An arginine projects from a strand of the target, UPF0301 protein NFA_55110 from Nocardia farcinica, offering a binder both a charged tip and a hydrocarbon stem. A tryptophan of the starting design, an 82-residue minibinder, lies against it. All structures and outcomes here are computed, not measured.

Target sequence: MARADDPDERKTQGGHGDRRRREFRGGEQVVRAGTLLLAATDLTEPTFRRSVVYIMEHNDSGSLGVVINRPSETSLADVLPRWSALAADPGTLYFGGPVKRDAALCLGTLKVGASTAGVPGLRRIDGRVVLVDLAADPERIAPLVEGIRVFAGYAGWTFGQLEGELDNEDWIVLSALPTDPISAARPDLWADVLRRQPLPMSLLATHPIEVERN

Starting binder: QSRREFSDDPNSPWSISFSGFVALFMDFAIDFLGFTKEETEQVEKEFDELAERLGAIEGLDLEEQLDIFLKFFKQKIKEHNQ

The two are predicted to dock like this:
């Protein structure tokens, strides 16, 4: 027998533990622009409980993302009237995270086949997901996008911090669909993302939104 | 190559502060609400004076600052329309 003590084989002992580790690893092994981080069910800290984070940048300096499932009551029509026709439903400003809550950034999803060439005010993040410069001309951008969303604040990790949280199993790592940043899924994008995954991970979608139901 | 957090870049074209929101809103006021440039400059000056009387508002979240501005601006629309 080849060495039964092969380190890889020892690490793969069967049981519920293997399913739990595979569940938290998801289908995505590496964090990059376009990764979703879903708060694990035992991450109960109010800032990130049941959050879905879209990762915009991941490099040697750290990671930058926005929480995409926390709408506010502030109508975009009230604060950015020229952009409000482009806003994805529900058309409100979103809470993007705890950092720089006094500023906002805008994500959009390009229409299939749309080109950003020669159009100022767009920068690709990953595939069809773009950053949008709100000082640009909304009329030039409108025909290129399926919609936009504006986020006040963001989530940031310094080098090594996210890796430590991943080692602690704080996050489920998944790939985004191009429209996730502008999703209208309420009340529960977190569950909807999990429902698109294969078993057993999709079973996590049954975890209740509300704290402690009797 | 820049690897700084997005908000730490003072020249980043991809984030917008409260003052940026106000500037975009004043352009909208000129284009669609009938304000002149001189009127918008005066509105901004009066808002700055209000903000000083209220204390430093720059410590507030963006939505709180926008709420204060929009309540103030509703008064300015009334005065403009008479």
């Amino acid at each position: 027998m080849a060495r039964a003590d092969d380190p890889d084989e020892r690490k793969t002992q069967g049981g519920h533990g293997d399913r739990r580790r595979r569940e938290f690893r998801g289908g995505e092994q590496v964090v990059r622009a376009g990764t979703l981080l879903l708060a694990a069910t035992d991450l109960t800290e109010p800032t990130f409980r049941r959050s879905v984070v879209y990762i915009m940048e991941h490099n040697d300096s750290g990671s930058l993302g926005v929480v995409i499932n926390r709408p506010s009551e502030t109508s975009l029509a009230d604060v950015l009237p020229r952009w409000s026709a482009l806003a994805a439903d529900p058309g409100t400003l979103y809470f993007g995270g705890p950092v720089k809550r006094d500023a906002a950034l805008c994500l959009g999803t390009l229409k299939v086949g749309a080109s950003t060439a020669g159009v100022p005010g767009l920068r690709r993040i990953d595939g069809r997901v773009v950053l949008v410069d709100l000082a640009a001309d909304p009329e030039r951008i409108a025909p290129l996008v399926e919609g936009i969303r504006v986020f006040a604040g963001y989530a940031g990790w310094t080098f090594g911090q996210l890796e430590g949280e991943l080692d602690n199993e704080d996050w489920i790592v998944l790939s985004a669909l191009p429209t996730d940043p502008i999703s209208a899924a309420r009340p529960d994008l977190w569950a909807d993302v999990l429902r698109r995954q294969p078993l057993p991970m999709s079973l996590l979608a049954t975890h209740p939104i509300e704290v402690e139901r009797n | 190559q820049s690897r700084r957090e997005f908000s730490d870049d003072p020249n980043s074209p991809w984030s917008i502060s409260f003052s940026g929101f106000v500037a975009l809103f004043m352009d909208f006021a000129i284009d669609f609400l009938g304000f002149t440039k001189e009127e918008t400059e005066q509105v901004e000056k009066e808002f700055d004076e209000l903000a000083e009387r209220l204390g430093a508002i720059e410590g507030l979240d963006l939505e709180e600052q926008l709420d204060i501005f929009l309540k103030f601006f509703k008064q300015k629309i009334k005065e403009h329309n008479q």

Each round alters the template, the best design so far.

Round 1 makes the swap E63Y in binder helix 4, where Glu63 hydrogen-bonds to target Ser72 and rests on Leu93 and Phe95. The prediction marks E63Y as probably a worse binder, so the template stays. The tyrosine hydrogen-bonds to the backbone of target Tyr94 and Phe95, but binder Asp61 loses its salt bridge to target Arg101, and binder Leu62 leaves target Ala104. Fitting the ring may disturb its neighbors.

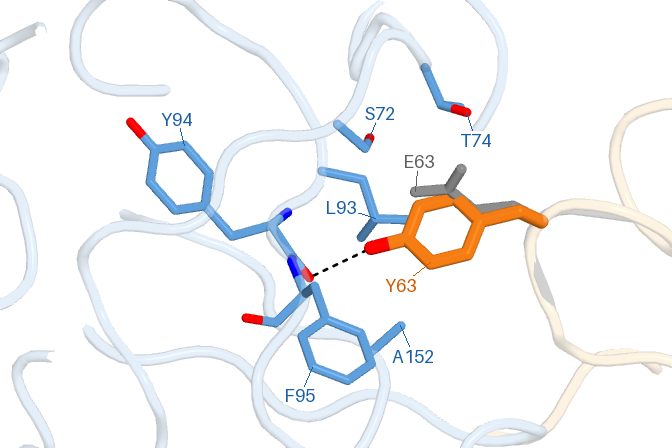
E63Y, with the old side chain gray, the new one orange, and target residues including Ser72, Tyr94 and Phe95 blue. Dashes in these pictures mark polar contacts in a single prediction; the discussion ignores those that don't recur across predictions.

Round 2 tries R3L in binder helix 1, where Arg3 has no steady target contact. The variant's predicted engagement with the target fades sharply, and the swap is dropped. No reliable bound structure emerges, and the contacts do not explain why.

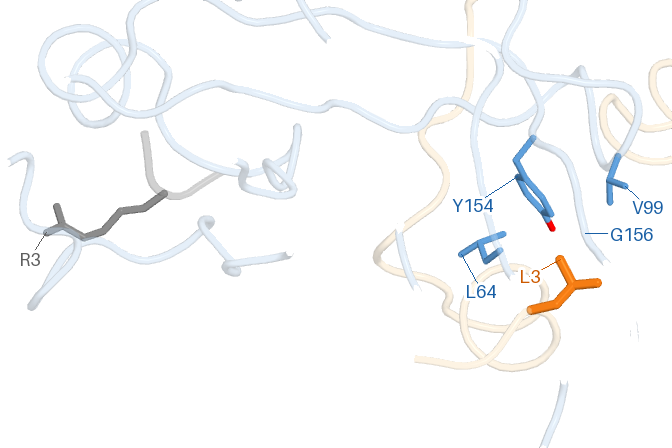
R3L near target Leu64, Val99 and Tyr154, with the old binder overlaid on the new pose.

Round 3 tests L62Q in helix 4. Binder Leu62 shares a backbone hydrogen bond with target Arg101 and lies against Asp102, Ala103 and Ala104. With L62Q, predicted binding weakens greatly, so leucine stays. The binder's placement becomes uncertain, perhaps because a polar amide is costly to bury against alanines.

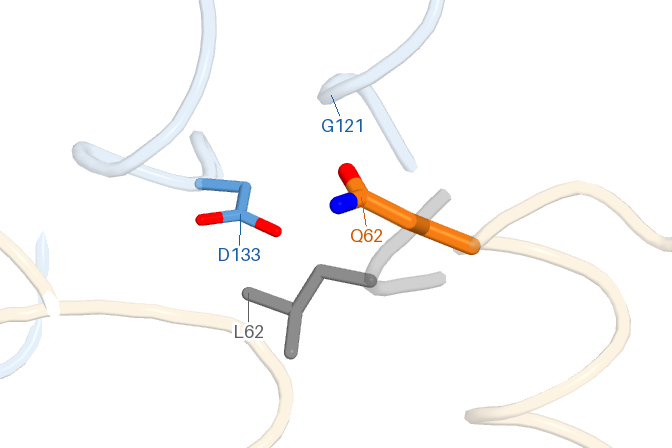
L62Q near target Gly121 and Asp133, with the old binder overlaid.

Round 4 makes W14L+I16F in a binder loop. Trp14 covers target Gly121 to Arg123 and Leu131 to Asp133. Binder Ile16 touches target Leu134 and pairs its backbone with Ala104. This variant is computed to be a far worse binder and is set aside. It has no dependable pose. Either a lost aromatic face or added bulk could be responsible.

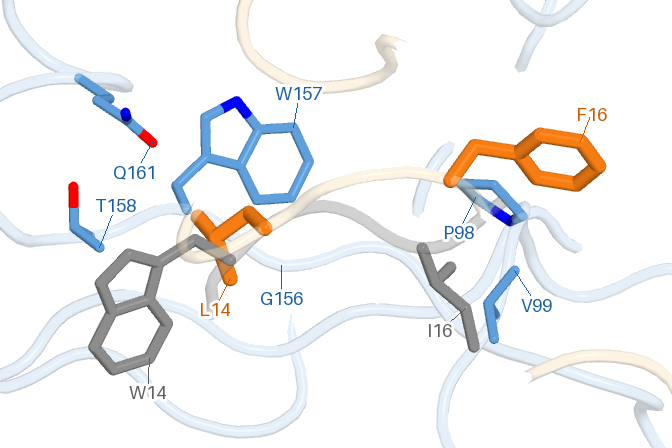
W14L+I16F near target Pro98, Val99 and Trp157, with the old binder overlaid.

Round 5 applies E63N to the glutamate beside target Ser72, Leu93 and Phe95. Modelled engagement falls steeply, and the template stands. The complex cannot be placed with confidence, leaving the cost of this modest chemical change unexplained.

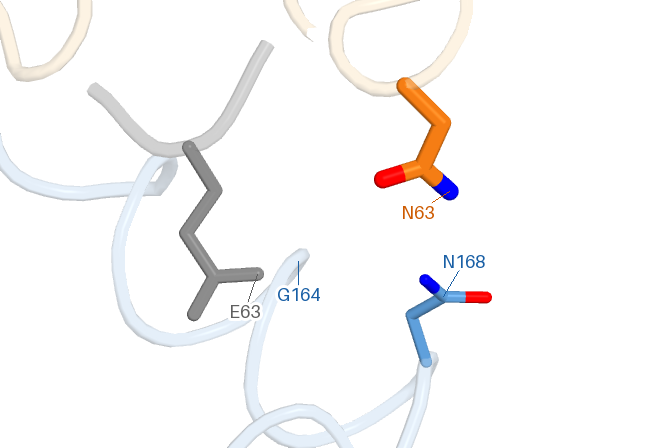
E63N near target Gly164 and Asn168, with the old binder overlaid.

Round 6 tries E63S, again removing the carboxylate that bonds to target Ser72. With E63S, predicted binding improves, and the variant becomes the template. Serine only grazes target Thr74, Leu93 and Phe95. Removing charge from a hydrophobic surface may help, but cannot be the whole reason, since neutral asparagine and tyrosine both fare worse.

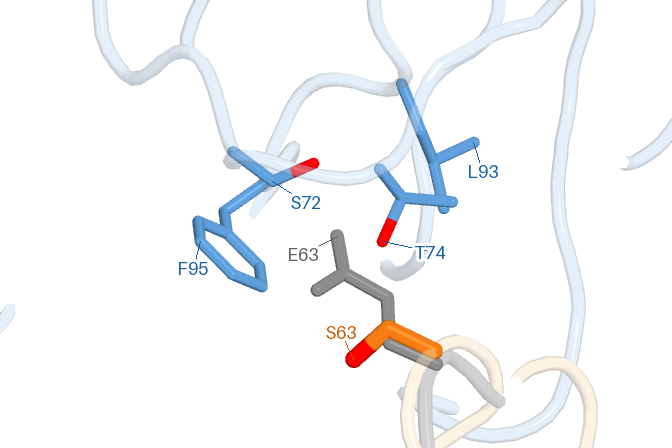
E63S beside target Ser72, Thr74, Leu93 and Phe95.

Round 7 makes W14Y at the binder tryptophan lying over target Arg123 and Leu131. The prediction is a probably neutral change, and the template keeps tryptophan. Tyrosine covers the same target residues while some contacts shift elsewhere, suggesting that a single ring is enough here.

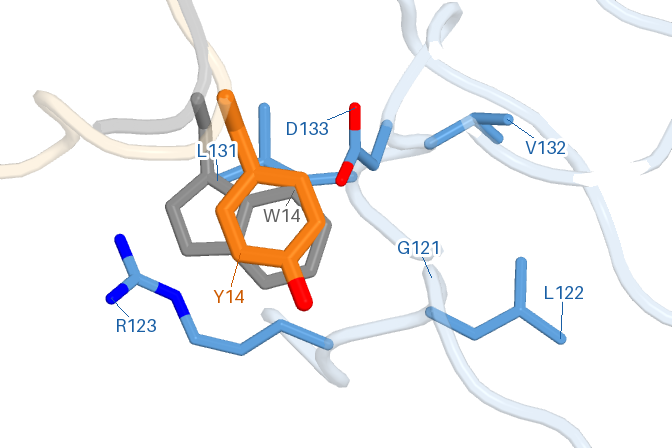
W14Y against target Gly121 to Arg123 and Leu131 to Asp133.

Round 8 combines Q1S+F6D. Binder Gln1 brushes target Glu45 and Glu165, while binder Phe6, in helix 1, meets target Gly62, Ser63, Leu64 and Gly156. Computed engagement remains about steady, and neither swap is kept. Neither new residue holds a contact, but the binder shifts and its Asn11 reaches target Leu105, which may offset the lost ring.

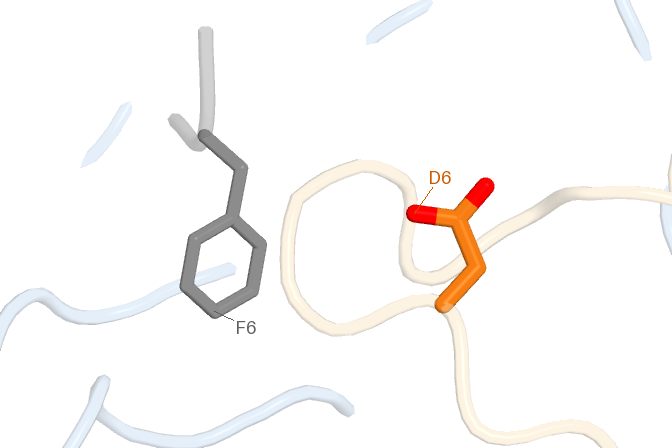
F6D with the old binder overlaid and no target residue near enough to draw.

Round 9 pairs R3L+S7L in helix 1. In the template, binder Arg3 touches target Pro98, and binder Ser7 has no steady partner. With R3L+S7L, predicted binding improves, and both swaps carry forward. The binder repositions. Its Leu3 settles on target Met56, Glu57, Leu64 and Leu131, and its Leu7 on target Leu64, Leu105 and Tyr154. One turn apart, the leucines plausibly form a hydrophobic face for these strands. R3L alone fares badly on the starting design, so its effect appears to depend on context.

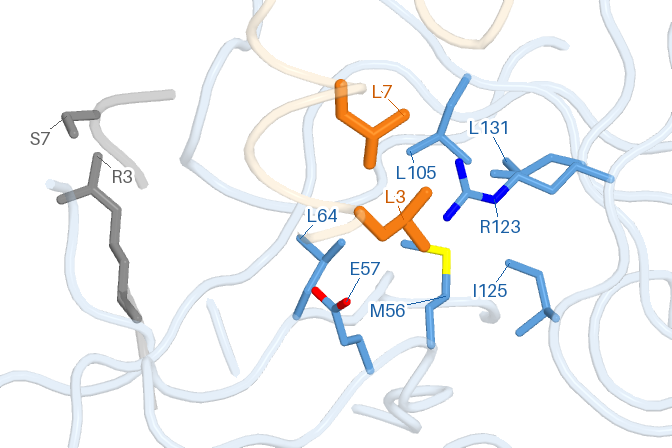
R3L+S7L near target Met56, Leu64, Leu105 and Leu131, with the old binder overlaid.

Round 10 tests F25Y+L66F. Phe25 in binder helix 2 rests on target Pro81, and Leu66 in binder helix 4 on target Val79. The pair is predicted to give a far worse binder and is discarded. No trustworthy complex results. Burying a hydroxyl or crowding in a ring could each spoil this nonpolar patch.

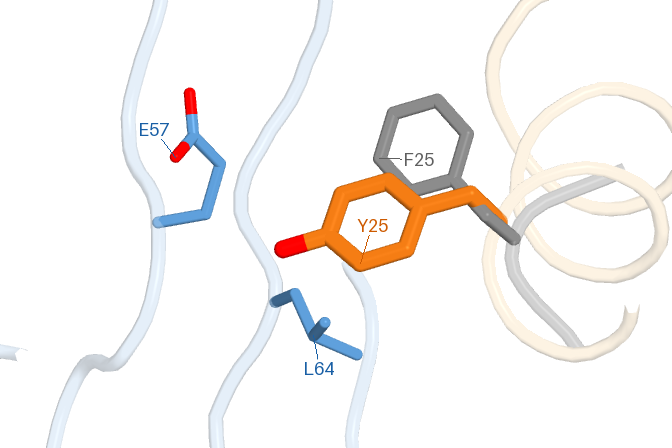
F25Y near target Glu57 and Leu64, with the old binder overlaid.

Round 11 makes D8F+S15M. Asp8 in binder helix 1 hydrogen-bonds to target Tyr154, and Ser15 in the binder's loop skims target Ala103 and Ala104. Engagement is expected to remain steady, so the template is unchanged. Both new side chains reach target Lys100 and Tyr154, but binder Leu3 and Leu7 slip off target Leu64. The gains and losses may cancel.

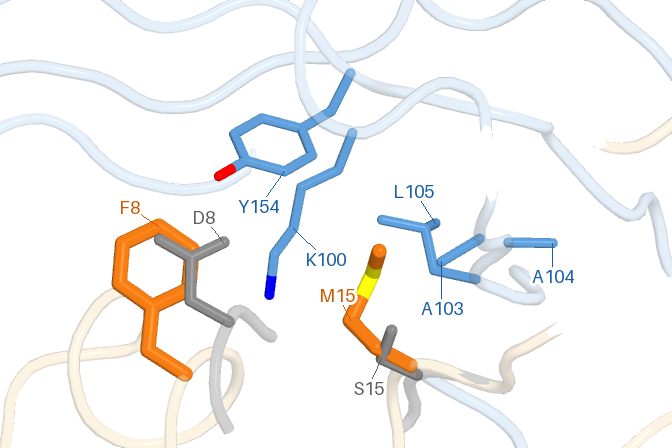
D8F+S15M beside target Lys100, Ala103, Ala104, Leu105 and Tyr154.

Round 12 tries I16L at the loop residue touching target Ala104 and Leu134. With I16L, modelled binding holds steady, and isoleucine stays. Leucine gives up packing against target Ala104 but preserves the backbone hydrogen bond and the Leu134 contact, which may matter more than where the side chain branches.

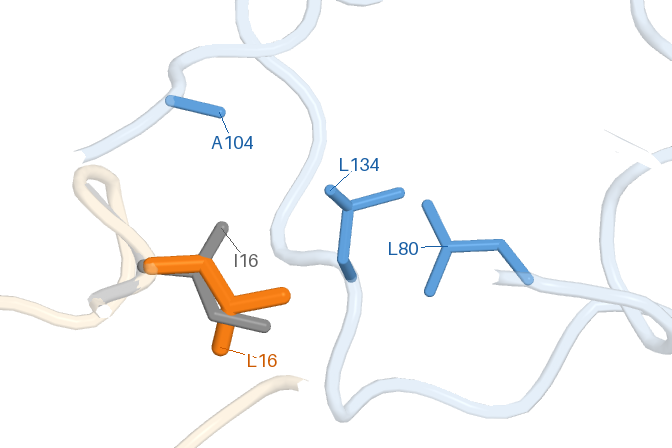
I16L beside target Leu80, Ala104 and Leu134.

Round 13 combines R4H+L62D. Arg4 in binder helix 1 hydrogen-bonds to target Glu57, Ser63 and Trp157. Binder Leu62 sits against target Arg101 to Ala104 and Ala152. The prediction labels this a much worse binder, and it is dropped. Its bound position is unresolved. A charge among alanines is a plausible cause, consistent with L62Q, though the histidine may contribute.

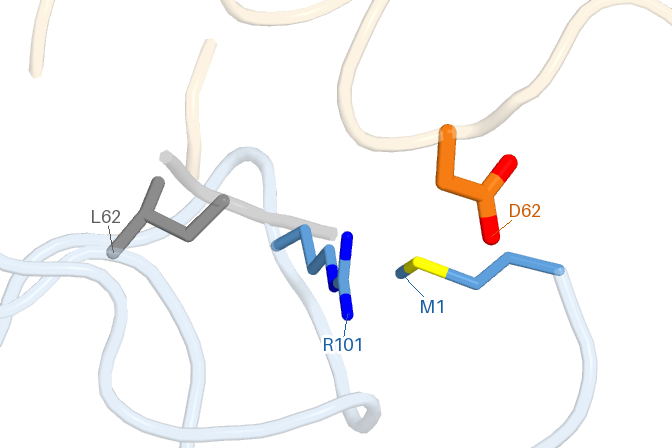
L62D near target Met1 and Arg101, with the old binder overlaid.

Round 14 makes F28Y in binder helix 2, where Phe28 leans on target Pro81 and Arg82. Predicted engagement intensifies slightly, and the swap joins the template. Tyrosine keeps the same partners, so the contacts do not explain the gain.

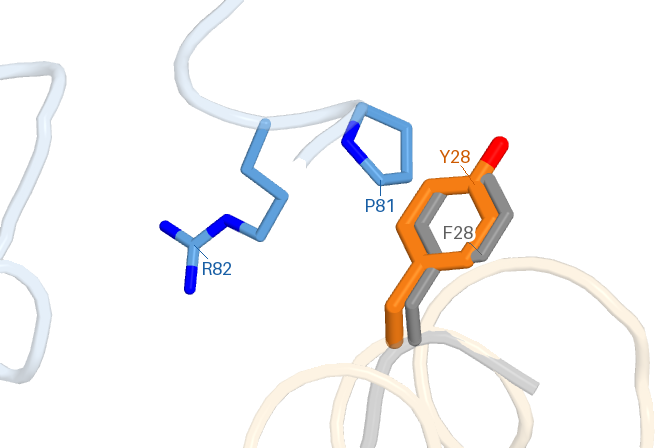
F28Y against target Pro81 and Arg82.

Round 15 tests F6E+W14F. Binder Phe6 now rests on target Arg123, part of the patch covered by binder Trp14. With F6E+W14F, computed binding improves slightly, and both swaps are kept. Binder Glu6 forms a salt bridge with target Arg123, while binder Phe14 retains the tryptophan's partners. The charge pair is a plausible benefit, but neither swap is tested alone.

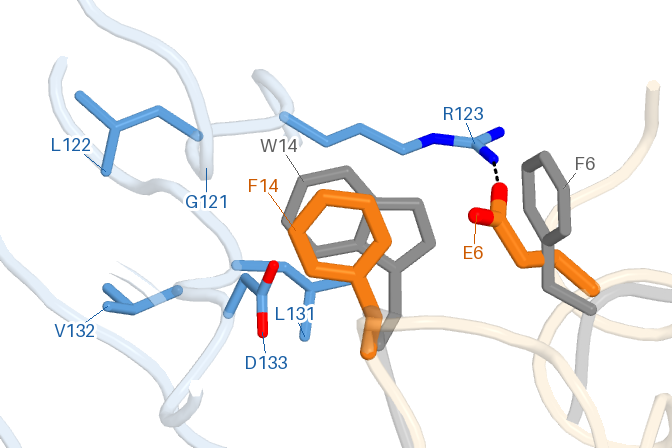
F6E+W14F beside target Gly121 to Arg123 and Leu131 to Asp133.

Round 16 makes S63I+L70I in helix 4. Binder Ser63 lightly touches target Thr74, Leu93 and Phe95, and binder Leu70 meets target Asp78 and Val79. The variant is predicted to be a slightly better binder and becomes the template. Its Ile63 nestles against target Ser72, Leu93, Phe95 and Ala152, its Ile70 keeps the leucine's partners, and its Asp67 gains a hydrogen bond to target Thr74. A compact hydrophobic group may suit position 63, although the two swaps' effects cannot be separated.

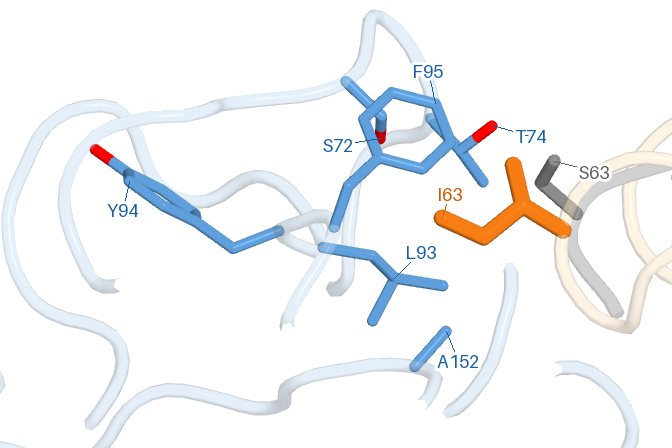
S63I beside target Ser72, Leu93, Phe95 and Ala152.

The best design overall carries R3L+F6E+S7L+W14F+F28Y+E63I+L70I. It ranks far above the start in predicted binding, with a confidently modelled interface.

Final binder: QSLREELDDPNSPFSISFSGFVALFMDYAIDFLGFTKEETEQVEKEFDELAERLGAIEGLDLIEQLDIFIKFFKQKIKEHNQ

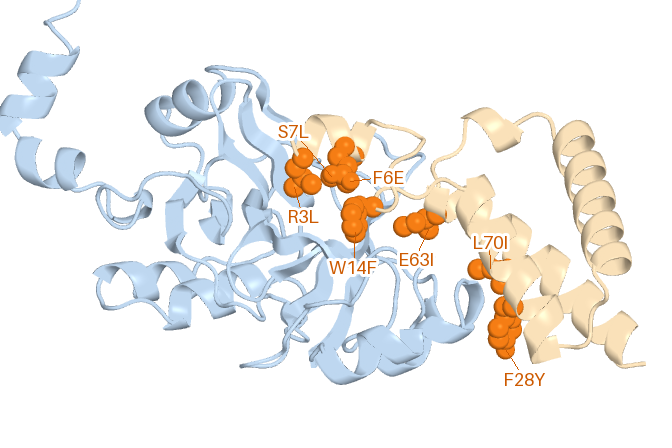
The final complex, with the target pale blue, the binder pale orange and side chains that differ from the start as orange spheres.

Against this target, the predictions favor a broad hydrophobic interface with well-placed polar partners. They favor leucines together at binder positions 3 and 7, facing the target's strands, an aromatic ring at 14 over target Arg123 and Leu131, and isoleucine or leucine at 16, its backbone paired with target Ala104. Binder Phe21, Phe25, Tyr28 and Leu66 cover target Val79 to Arg82, while binder Leu62 and Ile63 lie against the alanine-rich patch and target Leu93 and Phe95. Binder Glu6, Asp61 and Lys74 add salt bridges to target Arg123, Arg101 and Asp78, respectively. The predictions disfavor glutamine at binder position 62, asparagine or tyrosine at 63, and the pairs W14L+I16F, F25Y+L66F and R4H+L62D.